A minibinder against the esterase EstD

An asparagine in a surface loop was the most distinctive residue of the site on EstD, an esterase from Rhodobacterales: it formed hydrogen bonds along the backbone of the starting design, a helical minibinder of 65 residues. All structures and outcomes described here came from computational prediction and assessment of the interface, not from measurement.

Target sequence: MRPALYLSFWLALLAAPMVAEEIEITQSDARLQGTYLTPQTPSAVALVLPASGPTDRHGNSVQGLATDAYRLLAEALEPQGIATIRADKRGIGQSTGNPNAVTIGLYAKDAAQWIDLAKERSGLPCIWLTGHSEGGLVALELAHSRDDICGLVLLAAPGRPVSQIMLEQLRAVPALAPHQKALEKAMVSLIAGTPVPPEALPGPLAAIFAPPIQPFLMELFAIDDPTVQAQTIDLPTLVVQGTSDLQITEGDARALVEALPQGTLYMVEGMTHVLKSALDDSRTGNLATYSDPTLPLAPGLADRIGAFILGAR

Starting binder sequence: MLTEEERKEAKELFNKPIGQMSMDLIVLAADIEDLPKVTSYDDLVDALLDNMPEIKEAFLRQRKK

Folding the sequences together gives this model.
């Protein structure tokens, strides 16, 4: 009886799973909630900076994303000795605050506090930034404003002004074909920092440029070309880009790598914007990856990221 | 199919973070047949819910949390 009890106790201790810790930072206007997942003795810590929209710590959104991509990445990095921080964006998930009063700069200020927490919890002198899509812009801003960044992993990140990317995507929308001149005029106004009145927004442009959206767009469009920012970031940087990405192109990734003093390119065959293998070559098979959390990350992605982070030191 | 009450809840959930532009939403919505009839953000949400099962499923998943 007693020998079997001691044996079960020893087996339970040896098999104890790594536990994700709930973490919080408090600001005057928000309480931000996140997850710290760590091995017992981390060799590195990565802060995950999420893509555009109302994205939670897992990479999911009420606006149609159900990928768990950031959770999957964190869980694949942990066995390699890499801790991660993932947070719900302001006003999203468990985080409080106004989700409609945000800027890339405000997200960078939030992330700065997560960097401070990561250093305290890990004891490491610098933090890795893993920026996905729009989160790549946050990563570039932090690399300029902080001296405790070890390096960057840019995942499907813009390599052009975001206004140019958005205009390209909107020009390809069939329902906007009758409204192309109004679209271009609205973009010129928003780039200049001037709101567009509703009477200048025909058809679906009234939805895309609804008045509550415009303040964020004007701030976003005021951000300089990411390649200009990248030219002065002398940090180890992995630029990761999928060949099946409908939103960010190989051209974006190559432009970033060319600008970065220590840039390394990693093209991932068949990977979609949400870091998963497209189901097939069709648009339907691509977009199906946006809403299936059971799909794994693209093969080899997390191993390559981990190898880069650990090999940079 | 969403009930009328569920549709109202979905619109409230979409409208809460309306100030955050999602590039994913543009790509997801690009080929929706009803998109030419959209003239407001509220119309866009109706078109997404009516035409995209994955957006309906995302709403149902979020309301369970």
């Amino acid at each position: 009886m007693r020998p079997a009890l001691y044996l079960s106790f020893w087996l339970a201790l040896l098999a104890a799973p790594m536990v994700a810790e709930e973490i919080e930072i408090t600001q005057s206007d928000a309480r931000l909630q996140g997850t710290y997942l760590t091995p017992q003795t981390p060799s590195a810590v990565a802060l995950v900076l999420p893509a555009s929209g109302p994205t939670d710590r897992h990479g999911n959104s009420v606006q149609g994303l159900a990928t768990d991509a950031y959770r999957l990445l964190a869980e694949a990095l942990e066995p390699q000795g890499i801790a991660t921080i993932r947070a719900d964006k302001r006003g999203i998930g468990q985080s409080t605050g106004n989700p409609n009063a945000v800027t890339i700069g405000l997200y960078a200020k939030d992330a700065a506090q997560w960097i401070d927490l990561a250093k305290e919890r890990s004891g490491l002198p610098c933090i890795w930034l893993t920026g996905h899509s729009e989160g790549g812009l946050v990563a570039l801003e932090l690399a300029h404003s902080r001296d405790d960044i070890c390096g960057l992993v840019l995942l499907a990140a813009p390599g052009r002004p975001v206004s140019q990317i958005m205009l390209e995507q909107l020009r390809a929308v069939p329902a906007l074909a009758p409204h192309q001149k109004a679209l271009e005029k609205a973009m010129v106004s928003l780039i200049a920092g001037t709101p567009v009145p509703p009477e200048a927004l025909p058809g679906p442009l009234a939805a895309i440029f609804a008045p509550p959206i415009q303040p964020f767009l004007m701030e976003l469009f005021a951000i300089d070309d990411p390649t200009v920012q990248a030219q002065t970031i002398d940090l180890p940087t992995l630029v990761v880009q999928g060949t099946s990405d409908l939103q960010i192109t190989e051209g974006d990734a190559r432009a970033l790598v060319e600008a970065l003093p220590q840039g390394t390119l990693y093209m991932v065959e068949g990977m979609t914007h949400v870091l998963k293998s497209a189901l097939d070559d069709s648009r339907t098979g691509n977009l199906a990856t946006y809403s299936d959390p059971t799909l794994p990350l693209a093969p080899g992605l997390a191993d390559r990221i981990g190898a880069f982070i650990l090999g940079a030191r | 199919m969403l009930t009328e009450e569920e549709r109202k809840e979905a619109k409230e959930l979409f409208n809460k973070p309306i100030g955050q532009m999602s590039m994913d939403l543009i790509v997801l919505a690009a080929d929706i047949e009803d998109l030419p009839k959209v003239t407001s953000y509220d119309d866009l949400v109706d078109a997404l819910l009516d035409n995209m099962p994955e957006i309906k499923e995302a709403f149902l998943r979020q309301r369970k949390k």

That asparagine, target N100, bonded to binder K16, I18 and G19, where the first helix gave way to a loop. The binder's second helix ran past target M166, L170, Q247, R283, L287 and Y290. The following loop and third helix lay against target A175, P204, A207 and I213, while the fourth helix met the target loop around V62 and G64. Each trial was made on the working design, the best one up to that point, and compared with it.

Trial 1. Introducing S to G at position 22 was predicted to preserve the binder's affinity. The serine, in the loop before the second helix, had only grazed target S52, G53 and Q63. Glycine made a backbone hydrogen bond to Q63, and binder Q20 gained one to the backbone of target G53. The serine side chain apparently contributed little, and the working design stayed as it was.

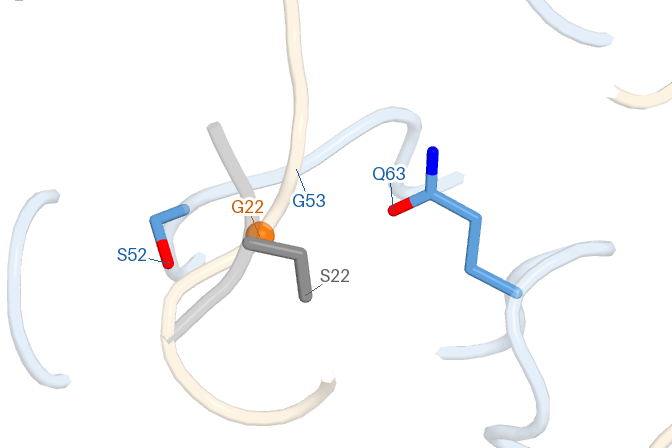
S to G at position 22 near target S52, G53 and Q63, with the old side chain in gray, the new residue in orange and the target's residues in blue. Only one of the repeated predictions is pictured each time, with dashes for its possible hydrogen bonds; the discussion ignores those that don't recur across predictions.

Trial 2. V to G at position 27 left the predicted hold on the target far looser. The valine, in the second helix, had rested against target Q247 while its backbone bonded to R283. Glycine kept that bond but lost the packing, and a new contact between binder I26 and target I208 did not compensate. The missing side chain probably left a gap, and the flexibility of glycine may also have weakened the helix. The substitution was discarded.

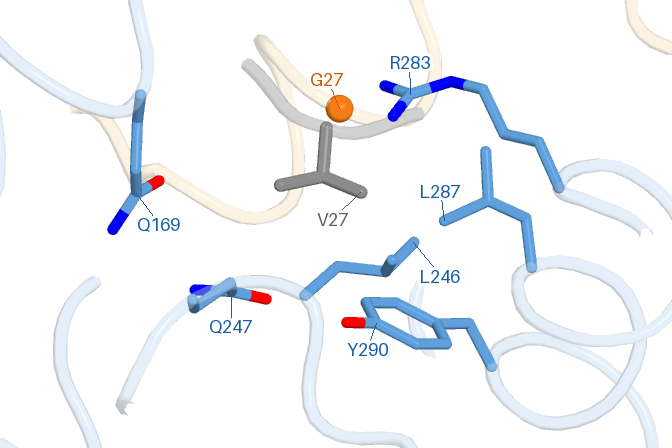
V to G at position 27, with target Q169, L246, Q247, R283, L287 and Y290.

Trial 3. For D to S at position 24 together with R to Y at position 61, the model indicated improved binding. In the second helix, serine retained the aspartate's hydrogen bond to target Q247 and exchanged contact with L65 for contact with Y290. In the fourth helix, the arginine had merely brushed target A66, whereas tyrosine lay against N60, A66, D68 and P293 and hydrogen-bonded to D68. Binder I26 also gained target M166 and Q169, although binder I18 lost I213 and L28 lost Y290. A broad ring may have suited the loop surface, and a small neutral residue may have been easier to bury than a carboxylate, but neither change was tested alone. Both entered the working design.

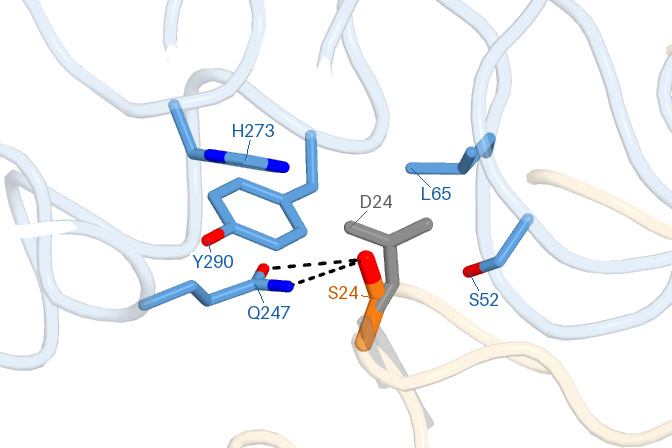
D to S at position 24, with target S52, L65, Q247, H273 and Y290.

Trial 4. Carrying L to K at position 35, the binder was expected to bind far worse than the working design. The leucine, in the loop after the second helix, had covered target A175; lysine found no lasting partner. Binder P36, T39 and Y41 also lost their respective contacts with target A175, G203 and I213. A charged side chain presumably suited this nonpolar patch poorly and unsettled the segment that followed. Leucine was retained.

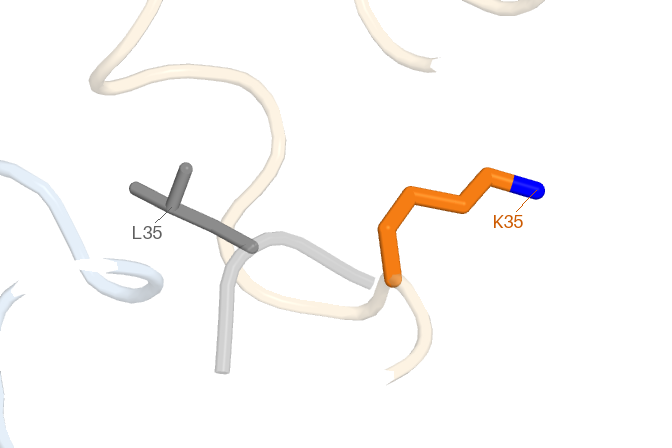
L to K at position 35, with the old binder laid onto the new pose and no target residue close enough to be drawn.

Trial 5. The net prediction for Q to Y at position 62 was essentially unaffected binding. The glutamine, in the fourth helix, had leaned on target V62, while tyrosine only skimmed D56, V62 and G93. The ring seemed to find no close-fitting surface here, though it lay just one position from binder Y61. The substitution was not adopted.

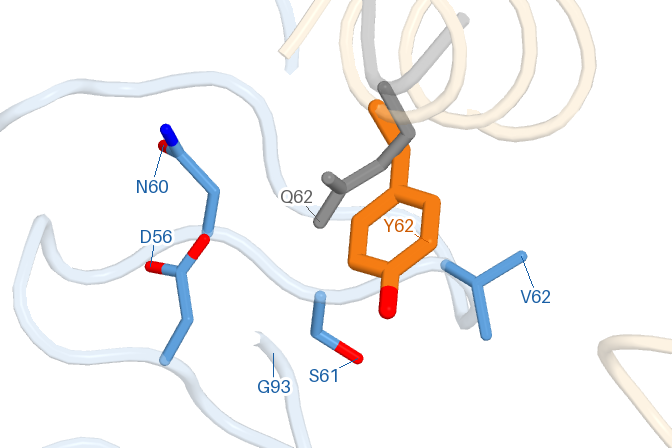
Q to Y at position 62, with target D56, N60, S61, V62 and G93.

Trial 6. Introducing V to N at position 38 lowered the predicted affinity. In the working design this loop valine had been in slight contact with target G203, P204 and A207, and asparagine stayed near only G203. Binder K37 gained a backbone bond to G203, L35 reached P204 and L28 regained Y290, but P36, T39 and Y41 lost the same contacts as in trial 4. The valine may therefore have mattered chiefly by shaping its own loop, and it was kept.

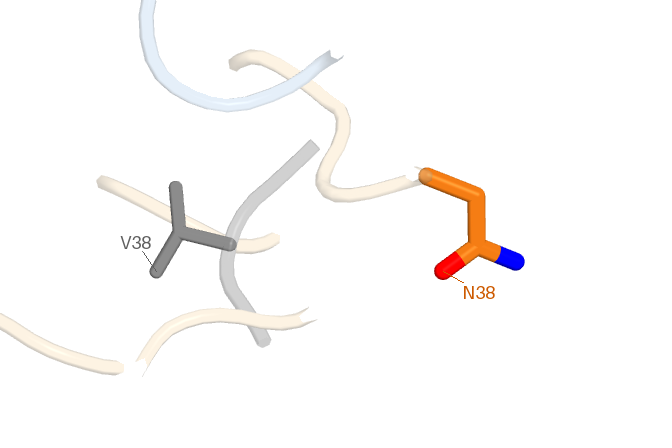
V to N at position 38, with the old binder laid onto the new pose and no target residue near enough to be shown.

Trial 7. M to I at position 23 left the modelled hold on the target about as it was. At the start of the second helix, both residues made a backbone hydrogen bond to target S52 and touched M166. Isoleucine added Q169 and Q247, but binder I26 lost Q169 and V27 lost L246. Contacts appeared to have been redistributed among neighbours with no net benefit, so methionine remained.

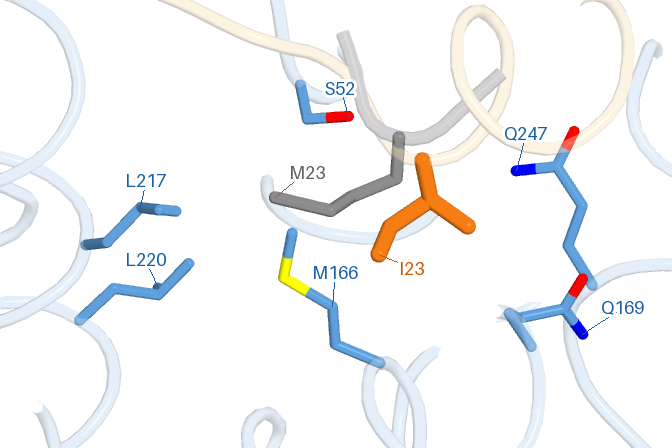
M to I at position 23, with target S52, M166, Q169, L217, L220 and Q247.

Trial 8. For S to N at position 22 combined with Y to K at position 61, the model indicated impaired binding. The serine had by now been lying against target Q63 and bonding to it through the backbone; asparagine also bonded to Q63 and rested on G53. Lysine gave up the tyrosine's packing and its bond to target D68, coming only loosely near S291 and P293. In the same helix, binder E54 lost target L287 and A58 lost L65. Removal of the ring was a plausible cause, but the paired changes left that unproven. Neither was carried forward.

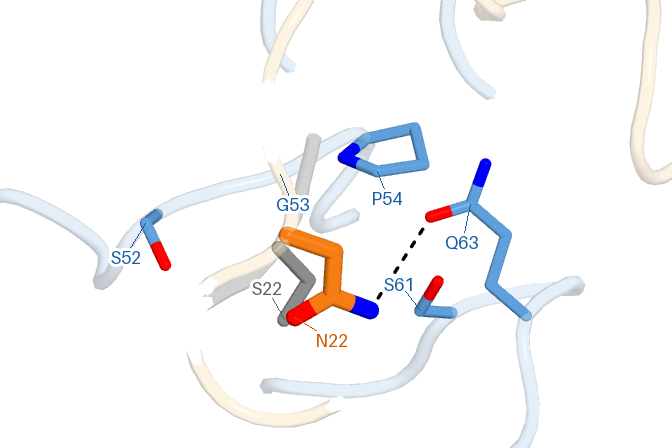
S to N at position 22, with target S52, G53, P54, S61 and Q63.

Trial 9. Carrying K to Q at position 65, the binder was predicted to bind much like the working design. The terminal lysine had formed a salt bridge with target D68, while glutamine made only glancing contact with H58. An ion pair at a mobile chain end often adds little, because water competes for both charges. The working design was unchanged.

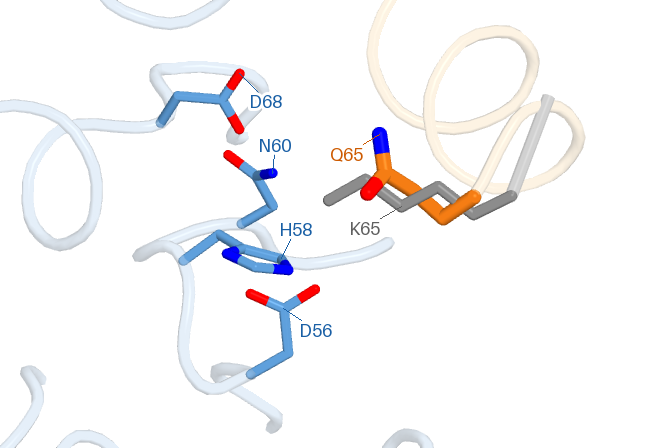
K to Q at position 65, with target D56, H58, N60 and D68.

Trial 10. The computed result of D to A at position 31 was little change in binding. The aspartate, in the second helix, had lain against target R283 and formed a salt bridge with it; alanine only just reached L287. Elsewhere, binder L35 gained target P204 and E57 bonded to S291, while I26 lost Q169 and T39 lost G203. Either this salt bridge was also worth little or the shifts made up for it. Aspartate stayed.

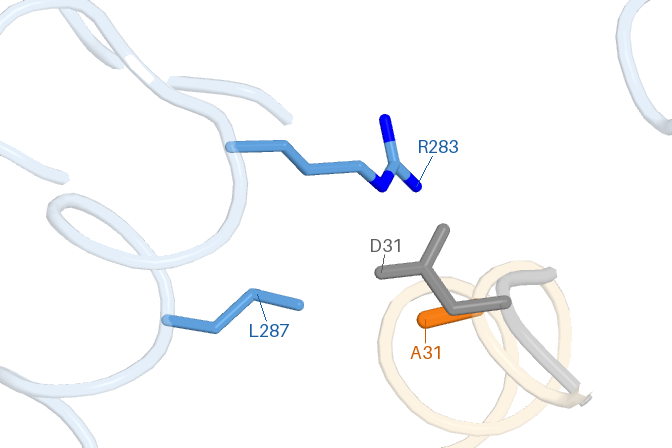
D to A at position 31, with target R283 and L287.

Trial 11. Introducing Y to F at position 61 roughly maintained the predicted affinity. Phenylalanine covered the same target residues, N60, A66, D68 and P293, without the hydrogen bond to D68. Because only the hydroxyl had been removed, the comparison suggested that whatever this position contributed came mainly from the ring. Tyrosine remained in the working design.

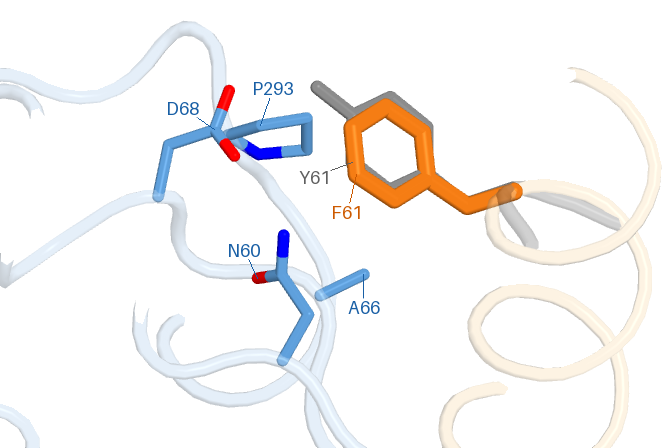
Y to F at position 61, with target N60, A66, D68 and P293.

Trial 12. L to F at position 28 left the predicted hold on the target tighter. The leucine, in the second helix, had engaged only target L287, whereas phenylalanine spanned G64, L287 and Y290. The larger, flat side chain probably filled the space between the target's glycine-bearing loop and the helix carrying L287 and Y290. The gain came even though binder V27 lost target L246 and K65 lost its salt bridge to D68. Phenylalanine joined the working design.

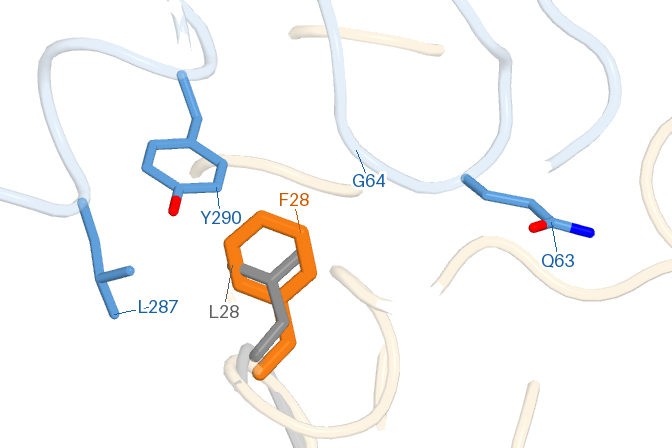
L to F at position 28, with target Q63, G64, L287 and Y290.

Trial 13. For A to F at position 58, the model indicated severely impaired binding. The alanine, in the fourth helix, had sat against target G64 and L65. Phenylalanine touched S61, V62, L65 and A66, but binder L13 lost target V62, and both F28 and E54 lost L287. The ring was probably too bulky for so close an approach and displaced the surrounding parts of the binder. Alanine was kept.

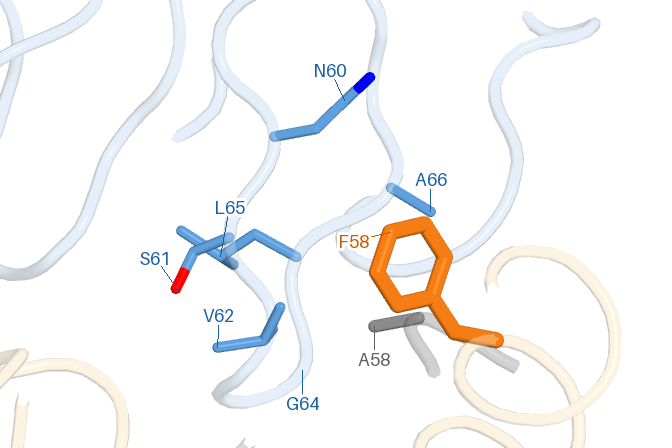
A to F at position 58, with target N60, S61, V62, G64, L65 and A66.

Trial 14. Carrying F to I at position 28, the binder was expected to bind worse than the working design. Isoleucine still met target G64 and Y290 but no longer reached L287, and smaller gains and losses appeared elsewhere. With leucine also having fallen short, the result suggested that this space called for the breadth of a ring as well as hydrophobicity. Phenylalanine was retained.

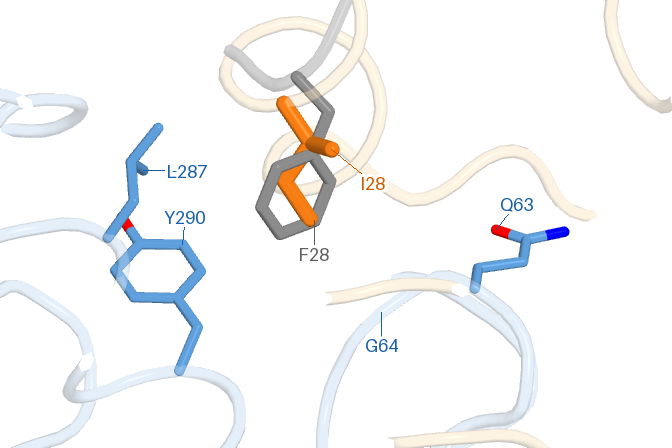
F to I at position 28, with target Q63, G64, L287 and Y290.

The best design overall was that of trial 12, which carried D to S at position 24, L to F at position 28 and R to Y at position 61. It was predicted to bind far better than the starting design, and its interface was modelled with confidence.

Final binder sequence: MLTEEERKEAKELFNKPIGQMSMSLIVFAADIEDLPKVTSYDDLVDALLDNMPEIKEAFLYQRKK

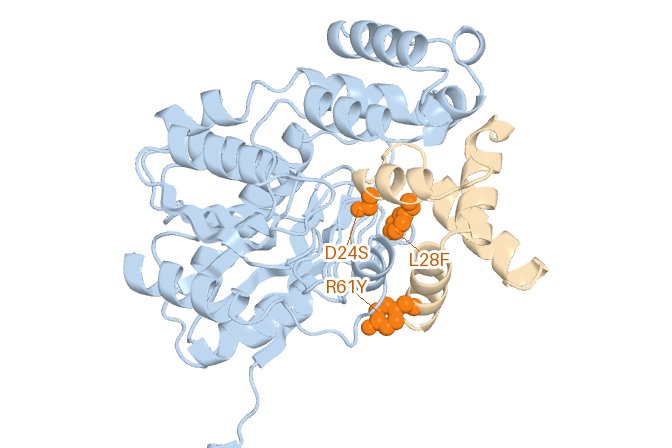
The whole final complex, with the target in pale blue, the binder in pale orange and the side chains that differ from the start as orange spheres.

The predictions favored a binder whose second helix fitted the target closely, with valine at position 27 against target Q247 and phenylalanine at position 28 across G64, L287 and Y290. In the fourth helix, they favored a small alanine at position 58 against target G64 and L65. They also favored an aromatic ring at position 61, beside target A66 and P293, in combination with serine at position 24, though the separate shares of those two were unresolved. Nonpolar L35 and V38 suited the binder loop facing target A175 and P204. The backbone bonds to target N100 and the bonds from binder Q20 to target P99 and Y107 persisted from start to finish, but those binder positions were never varied.

The salt bridges from binder positions 31 and 65 and the hydroxyl at position 61 each appeared dispensable, and positions 22, 23 and 62 tolerated the single substitutions tried. The changes to avoid, on these predictions, were stripping the side chain from position 27, replacing the ring at 28 with a smaller aliphatic group, putting charged or polar residues at 35 or 38, and forcing bulk into position 58.